# Design review: a minibinder against a biotin carboxyl carrier protein

The target is the biotin carboxyl carrier protein subunit of acetyl-CoA carboxylase from unclassified Bacteroidota.

Target sequence: MKKAKKIDPKAISKPELDTLVIDNVIYQTTLTRKYISKPVYSVFNPNLLVAFIPGTITEVYVSEGESVTKGQQLAVLEAMKMLNEIVAPFDGVVKKLNVNKGERVTKNHVIIELE

Starting binder: SREEFRRELERLLEEMRRNEEPSEEERRRYHDEVERLLERYRDDGDENFRALRAIMDSALYIDRNYPDAADIFMRQMINAIENFLEYYFQ

A model of the two together, with the target as the first chain:
């Protein structure tokens, strides 16, 4: 009857890791989830045009080395039925084109680099 | 209700279309009003719903980080709401 330490392992269903509240490391990890809906925290690089949502590039209207003007439509990213224009936010030149028509991209994929 | 959601979005879209030179404050209000509607009528399981939120985030990011981006912001917001109205309320 000395099994004072023998706890049914499966009875520790870990419902909330409440016993780990004493363990601050795990508790701190939970706090970081409060900001999960924010966009990318990456360094602002005005020359990188990234995908804000995963989807398929259905059109690409420019080539590397091509001059573009502010507001010019460069590509189309389709998520489901929603078409998201990728437009030039300033006058520049296409330094790198990182996608092809028909390519599926993930969130934060660099689509086009301007210079 | 779903039909009220549609009507509120349509009313806001019409206001946005009429405003040829929205101030920064007006552009923020438009974004905030759409966000409020999306929160009130929340449907995060629908991909068109999530796509609209992402496009709004992109439009606001551009407006905040590039000079003279009001036209791009408005174009992207209006297009996104129009597409959302067409496909979400099928």
């Amino acid at each position: 009857m000395k099994k004072a330490k023998k706890i049914d392992p499966k009875a520790i269903s870990k419902p909330e890791l409440d016993t780990l509240v004493i363990d601050n490391v795990i508790y701190q990890t939970t706090l970081t989830r409060k900001y999960i809906s924010k966009p990318v925290y990456s360094v602002f690089n005005p020359n990188l045009l990234v995908a804000f949502i995963p989807g398929t590039i259905t059109e690409v209207y420019v080539s590397e080395g091509e001059s573009v003007t502010k507001g010019q439509q460069l590509a189309v990213l389709e998520a489901m039925k929603m078409l998201n224009e990728i437009v030039a936010p300033f006058d520049g030149v296409v330094k790198k084109l990182n996608v092809n028509k028909g390519e599926r991209v993930t969130k934060n994929h660099v689509i086009i680099e301007l210079e | 209700s779903r039909e009220e959601f549609r009507r509120e979005l349509e009313r806001l879209l019409e206001e946005m279309r009429r405003n040829e030179e929205p101030s920064e404050e007006e552009r923020r209000r438009y974004h905030d009003e759409v966000e409020r509607l999306l929160e009130r009528y929340r449907d995060d399981g629908d991909e068109n719903f999530r796509a609209l939120r992402a496009i709004m985030d992109s439009a606001l990011y551009i407006d905040r980080n590039y000079p003279d981006a009001a036209d791009i912001f408005m174009r992207q917001m209006i297009n996104a709401i129009e597409n959302f109205l067409e496909y979400y309320f099928q």

Every structure described here, like every gain, loss and neutral effect, is a computational estimate rather than a measurement.

## 1. Asn65Trp

Binder Asn65, on helix 3, rests against target Phe44. The predicted consequence of Asn65Trp for complex formation is a loss. The candidate cannot be placed reliably on the target, perhaps because the indole is too bulky for the space beside Phe44. The starting design remains the baseline.

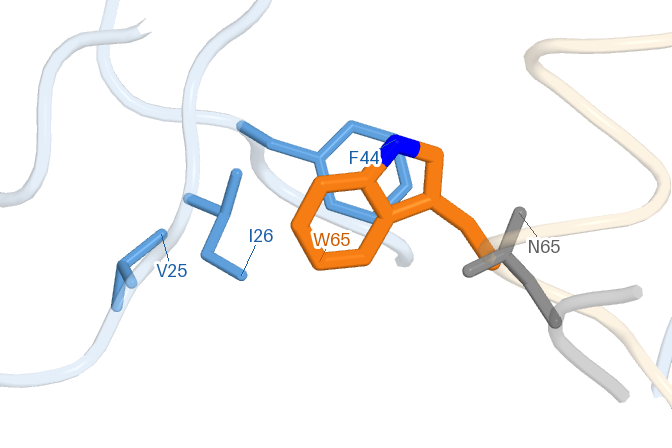
Asn65Trp beside target Val25, Ile26 and Phe44, with the old side chain gray, the new one orange and target residues blue. Throughout, dashed lines are the polar contacts of just the one model drawn; the text counts only contacts that most of the models share.

## 2. Asn83Gln

Binder Asn83, on helix 4, touches target Met82. Predicted binding by the Asn83Gln candidate far surpasses that of the baseline. Gln83 keeps that contact, reaches target Leu83 and hydrogen-bonds to its backbone, while binder Arg50 and Ala51 gain contact with target Met80. The extra methylene probably brings the amide within reach of the target strand. This candidate becomes the baseline.

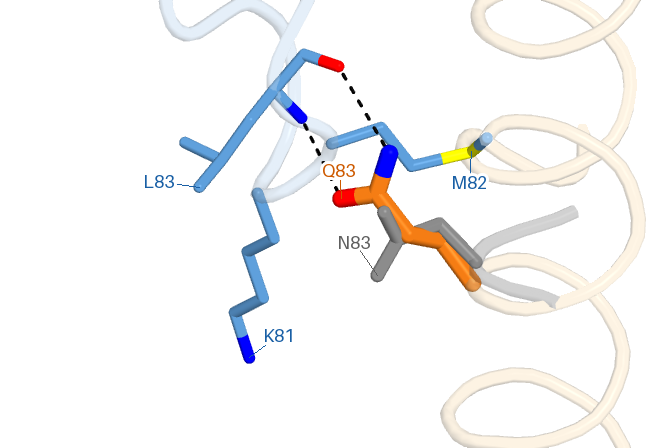
Asn83Gln beside target Lys81, Met82 and Leu83.

## 3. Ala80Gly and Gln83Val

On helix 4, binder Ala80 only grazes target Met82, while Gln83 holds the backbone hydrogen bond to target Leu83. This candidate is one to drop: it is predicted to bind far worse. No dependable bound arrangement emerges. Valine's side chain cannot hydrogen-bond and glycine tends to loosen helices, so either mutation could be responsible.

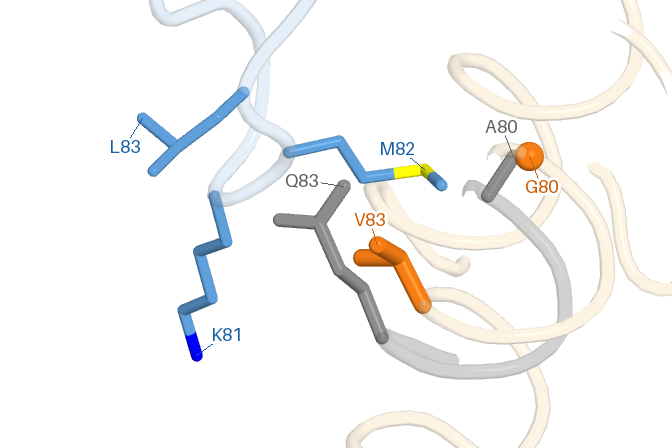
Ala80Gly and Gln83Val with target Lys81, Met82 and Leu83.

## 4. Arg53Ser and Tyr66Thr

Binder Arg53, on helix 3, has no lasting target contact. Binder Tyr66, in the following loop, lies against target Phe44, Pro46, Pro89 and Phe90 and hydrogen-bonds to the Pro46 backbone. With Arg53Ser and Tyr66Thr, modelled binding comes out much weaker than for the baseline, and the binder's placement is uncertain. Threonine is probably too small to cover this hydrophobic patch, although Arg53Ser may also contribute.

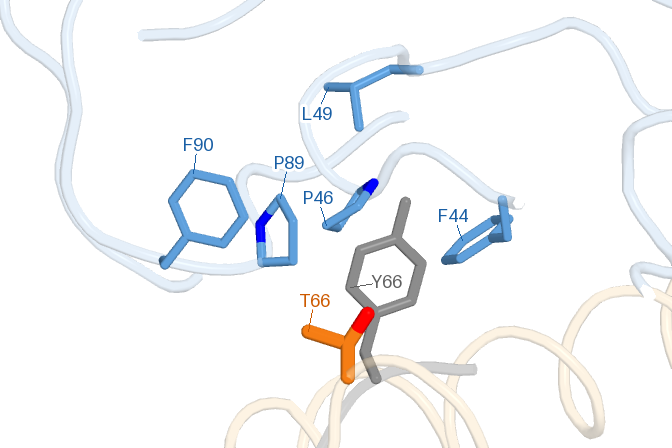
Tyr66Thr among target Phe44, Pro46, Leu49, Pro89 and Phe90.

## 5. Arg28Lys

Binder Arg28, on helix 2, sits near another positive charge, target Lys5. The Arg28Lys candidate is predicted to behave as a binder roughly equivalent to the baseline. Lys28 makes no persistent target contact, and a swap that preserves charge outside the main interface plausibly matters little. The baseline keeps arginine.

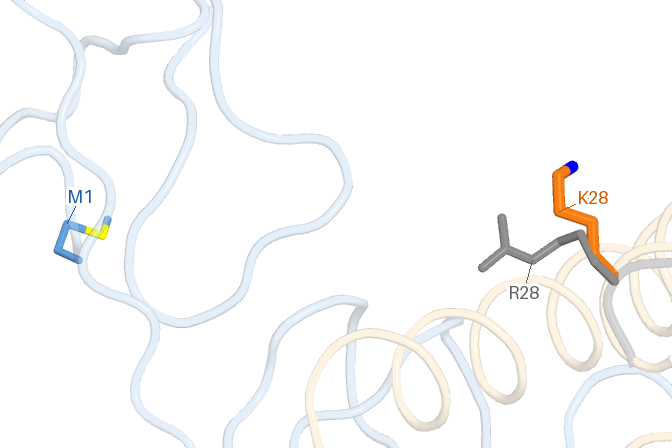
Arg28Lys with target Met1.

## 6. Arg75Gln

Binder Arg75, on helix 4, forms a salt bridge with target Glu85 and a hydrogen bond to the backbone of target Gly71. For complex formation, the computed consequence of Arg75Gln is a large loss. The candidate has no well-defined position on the target. Glutamine is shorter and neutral, which suggests that polarity alone cannot replace arginine's reach and charge.

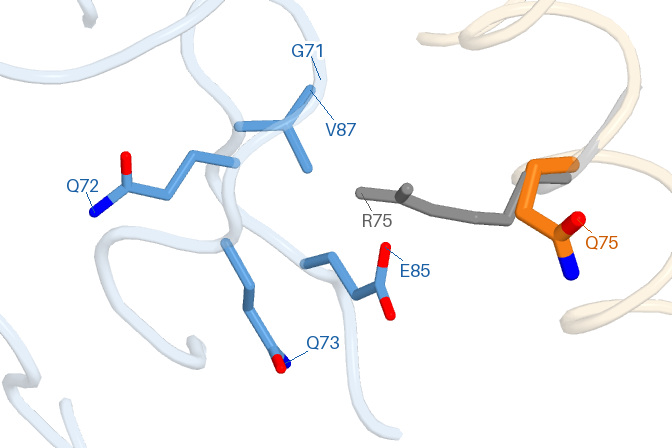
Arg75Gln laid onto the baseline's pose, near target Gly71, Gln73, Glu85 and Val87.

## 7. Met16Leu and Ser58His

Binder Met16, on helix 1, makes no regular target contact, while Ser58, on helix 3, touches target Phe52. Binding by the candidate with Met16Leu and Ser58His is expected to surpass that of the baseline.

Leu16 stays off the target, and His58 lies against target Phe52. Binder Ile55 gains contact with that same ring as binder Tyr61 loses it. Binder Arg50 also leaves target Met80, and binder Ala51 leaves target Met82. An imidazole may offer the aromatic ring a broader surface than serine does, but an effect of Leu16 on the binder's fold cannot be excluded. Both mutations enter the baseline.

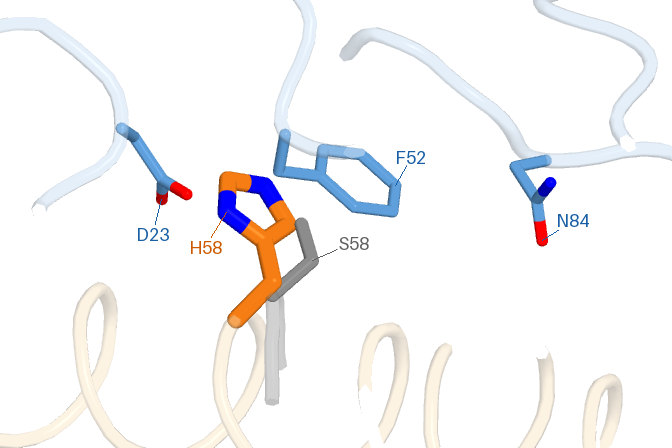
Ser58His with target Asp23, Phe52 and Asn84.

## 8. Arg75Thr and Gln83Ala

Both positions tie helix 4 to the target: binder Arg75 to target Gly71 and Glu85, and binder Gln83 to target Met82 and Leu83. The candidate is dropped, with far worse predicted binding. It finds no convincing bound position, probably because neither short side chain can reproduce the original polar links. Their separate costs are unresolved.

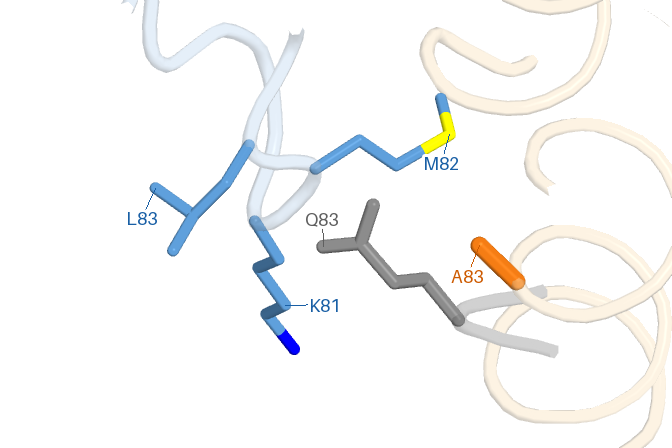
Gln83Ala beside target Lys81, Met82 and Leu83.

## 9. Tyr66Glu and Asp68His

In the binder loop, Tyr66 covers the target's phenylalanine and proline patch, and the Asp68 backbone hydrogen-bonds to target Lys70. With Tyr66Glu and Asp68His, computed binding comes out far weaker than for the baseline.

His68 preserves the backbone bond. Glu66 still touches target Pro89 and Phe90 but loses Phe44 and Pro46, including the hydrogen bond. A charge on a half-covered hydrophobic patch is the likelier cause, though the mutations are not tested apart.

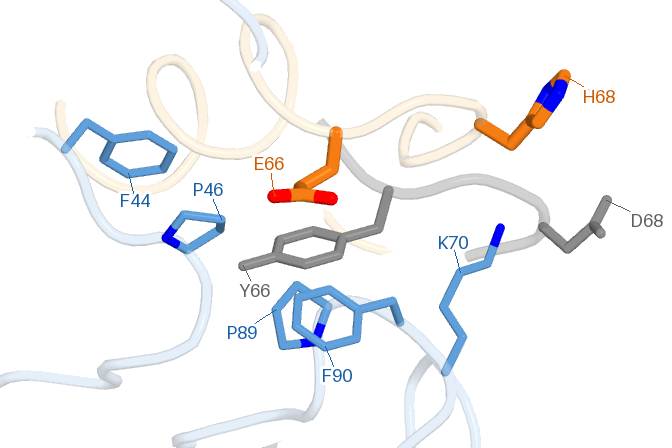
Tyr66Glu and Asp68His with target Phe44, Pro46, Lys70, Pro89 and Phe90.

## 10. Ile55Ser and Tyr61Phe

On helix 3, binder Ile55 touches target Phe52, Met82 and Asn84. Binder Tyr61 currently contacts target Asp23 and Phe44 and hydrogen-bonds to target Asn24. The candidate with Ile55Ser and Tyr61Phe is modelled as an improved binder.

Ser55 trades isoleucine's packing for a hydrogen bond to target Asn84. Phe61 rests on target Asn24 and Phe44 without a hydrogen bond, and binder Ala51 regains target Met82. A small hydroxyl may suit the asparagine's amide better than a branched hydrocarbon does, but the credit belongs to the pair. Both are carried into the baseline.

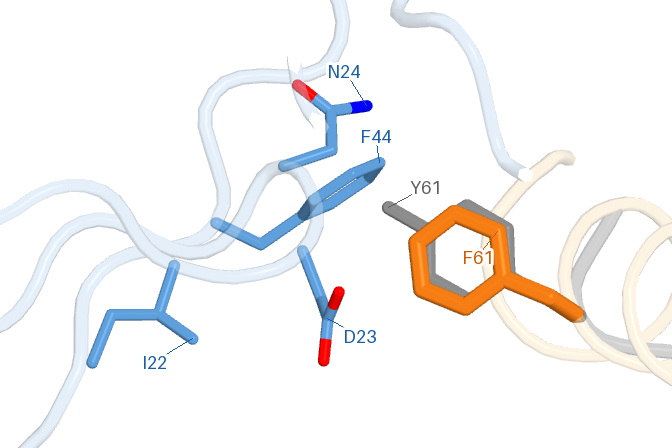
Tyr61Phe with target Ile22, Asp23, Asn24 and Phe44.

## 11. Pro67Lys

Binder Pro67, in the loop, just brushes target Lys70. Pro67Lys makes essentially no predicted difference to complex formation. Lys67 has the same marginal contact, which suggests that the interface depends little on this side chain. Proline stays.

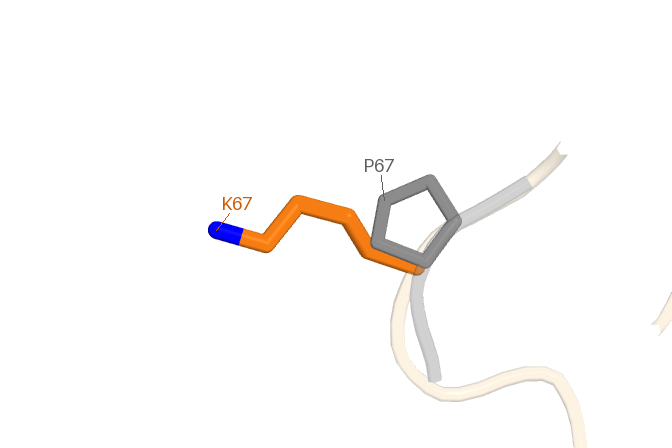
Pro67Lys, with no target residue close enough to be drawn.

## 12. Arg50Ser and Gln83Arg

Binder Arg50, on helix 3, now has no sustained target contact, while binder Gln83 lies along target Met82 and Leu83. Predicted binding with Arg50Ser and Gln83Arg trails that of the baseline. Ser50 grazes target Ile53, and Arg83 keeps the packing but lacks the hydrogen bond to the target backbone. That missing bond is a plausible cause, although Arg50Ser may share the cost.

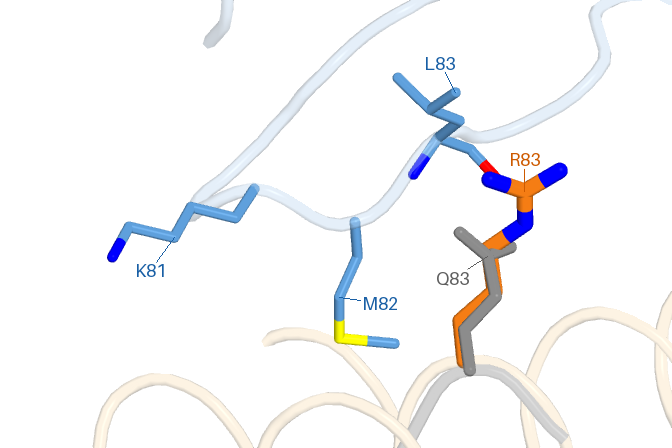
Gln83Arg beside target Lys81, Met82 and Leu83.

## 13. Tyr66Phe

Binder Tyr66 offers the target both an aromatic ring and a hydrogen bond to the backbone of target Pro46. The Tyr66Phe candidate shows neither gain nor loss in predicted binding. Phe66 gives up the bond but still covers target Phe44, Pro46, Pro89 and Phe90, so the ring appears to matter more than the hydroxyl. The baseline retains tyrosine.

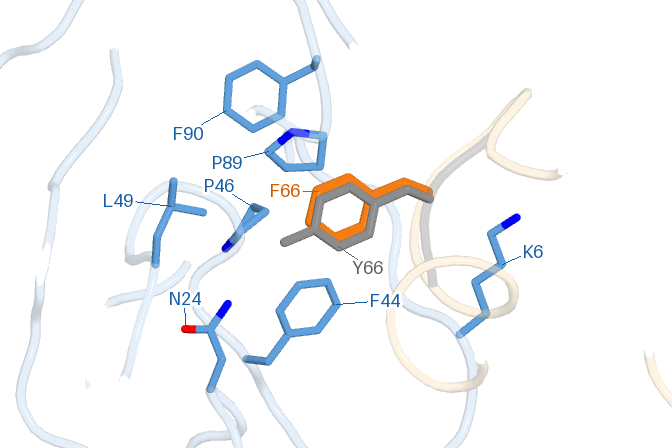
Tyr66Phe among target residues including Phe44, Pro46, Leu49, Pro89 and Phe90.

## 14. Ser55Glu and Gln76Met

Binder Ser55 hydrogen-bonds to target Asn84, and binder Gln76, on helix 4, only skims target Glu85 and Val87. With Ser55Glu and Gln76Met, predicted binding comes out much weaker than for the baseline. No trustworthy complex is available to show why. Glutamate may bring an unpaired charge into the interface, but methionine's part is unknown.

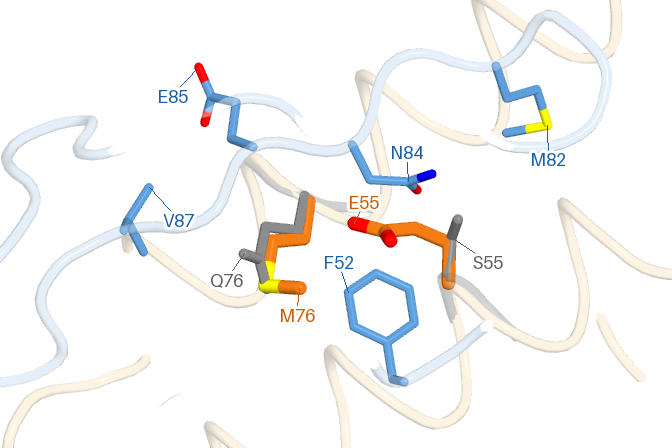
Ser55Glu and Gln76Met laid onto the baseline's pose, with target Phe52, Met82, Asn84, Glu85 and Val87.

## 15. Phe61Lys and Arg75Trp

Binder Phe61 rests on target Asn24 and Phe44, while binder Arg75 links target Gly71 and Glu85. The candidate with Phe61Lys and Arg75Trp is predicted to behave as a severely compromised binder, and its placement is unresolved. Tryptophan cannot form the salt bridge, and lysine replaces an aromatic surface with a flexible, charged chain. Either change could account for the loss.

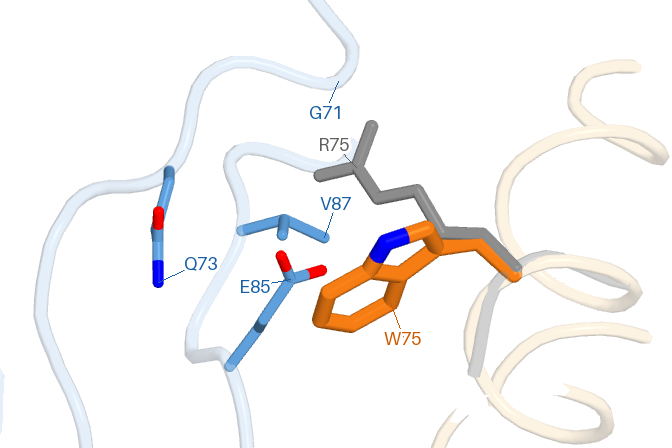
Arg75Trp laid onto the baseline's pose, near target Gly71, Gln73, Glu85 and Val87.

## 16. Phe61Tyr and Tyr66Asn

Binder Phe61 and Tyr66 both touch target Phe44, with the tyrosine extending across the neighbouring hydrophobic patch. The modelled consequence of Phe61Tyr and Tyr66Asn for complex formation is a loss. Tyr61 keeps contact with target Asn24 and Phe44, whereas Asn66 retains only target Pro89. The uncovered patch is the more likely explanation, although the restored hydroxyl at binder position 61 is not tested alone.

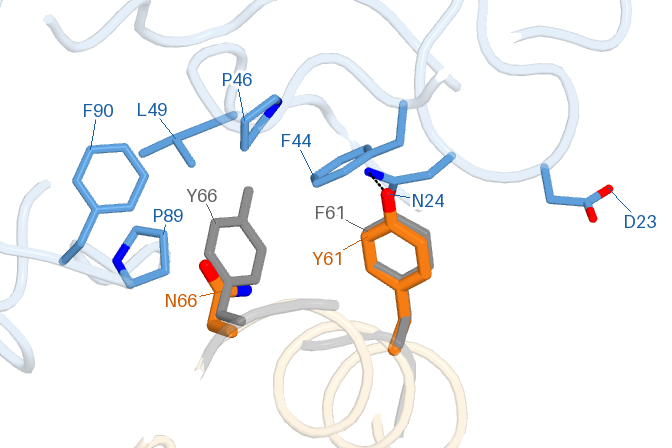
Phe61Tyr and Tyr66Asn with target residues including Asn24, Phe44, Pro46, Pro89 and Phe90.

## 17. Glu47Leu and Gln83Leu

Binder Glu47, on helix 3, touches target Met80, and binder Gln83 combines packing on target Met82 and Leu83 with its hydrogen bond. Computed binding with Glu47Leu and Gln83Leu trails the baseline by a wide margin. Both leucines keep their predecessors' packing partners, but the bond to the target backbone disappears. Hydrophobic contact alone seems insufficient at binder position 83, though removing the charge at position 47 could also hurt.

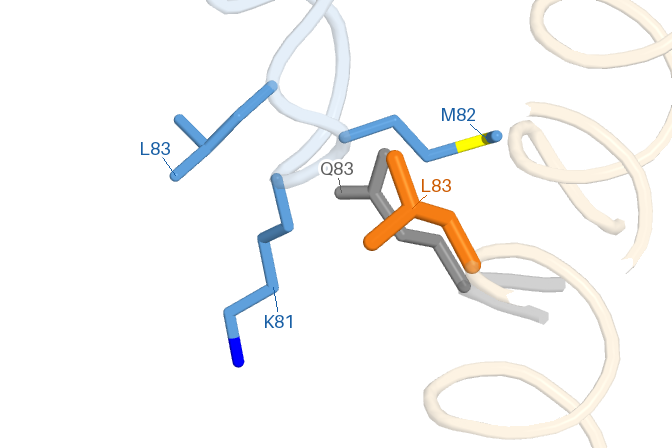
Gln83Leu beside target Lys81, Met82 and Leu83.

## The best design and what the target wants

The best design is candidate 10, which carries Met16Leu, Ile55Ser, Ser58His, Tyr61Phe and Asn83Gln. It is predicted to bind far better than the starting design, and its interface is modelled with confidence.

Final binder: SREEFRRELERLLEELRRNEEPSEEERRRYHDEVERLLERYRDDGDENFRALRASMDHALFIDRNYPDAADIFMRQMINAIEQFLEYYFQ

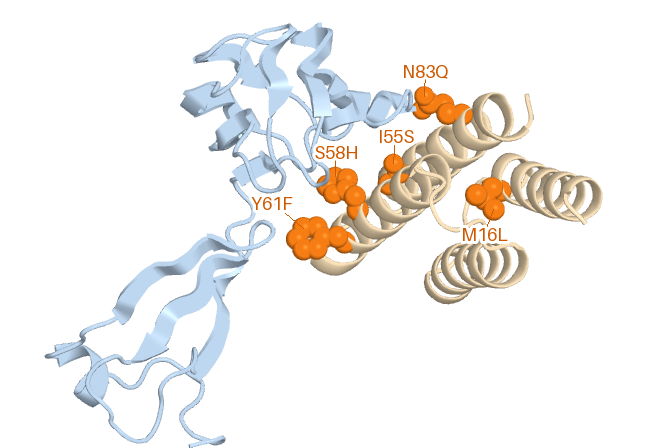
The final complex, with the target pale blue, the binder pale orange and the side chains that differ from the start as orange spheres.

The predictions favor long polar side chains at two points on binder helix 4. Gln83 reaches the backbone of target Leu83 and gives the only gain traceable to a single mutation. Arg75 engages target Glu85 and the Gly71 backbone. Every candidate that replaces either residue fares worse.

At binder position 66, they favor tyrosine or phenylalanine spread over target Phe44, Pro46, Pro89 and Phe90. Along helix 3, they favor a small hydrogen-bonding Ser55 at target Asn84, a His58 ring on target Phe52 and an aromatic Phe61 on target Asn24 and Phe44, although this evidence comes from paired mutations. Binder positions 28 and 67 accept lysine without benefit.

The predictions argue against tryptophan at binder position 65, small polar or acidic residues at 66, neutral residues at 75 and anything at 83 that misses the target backbone. More tentatively, they also disfavor glutamate at 55 and lysine at 61.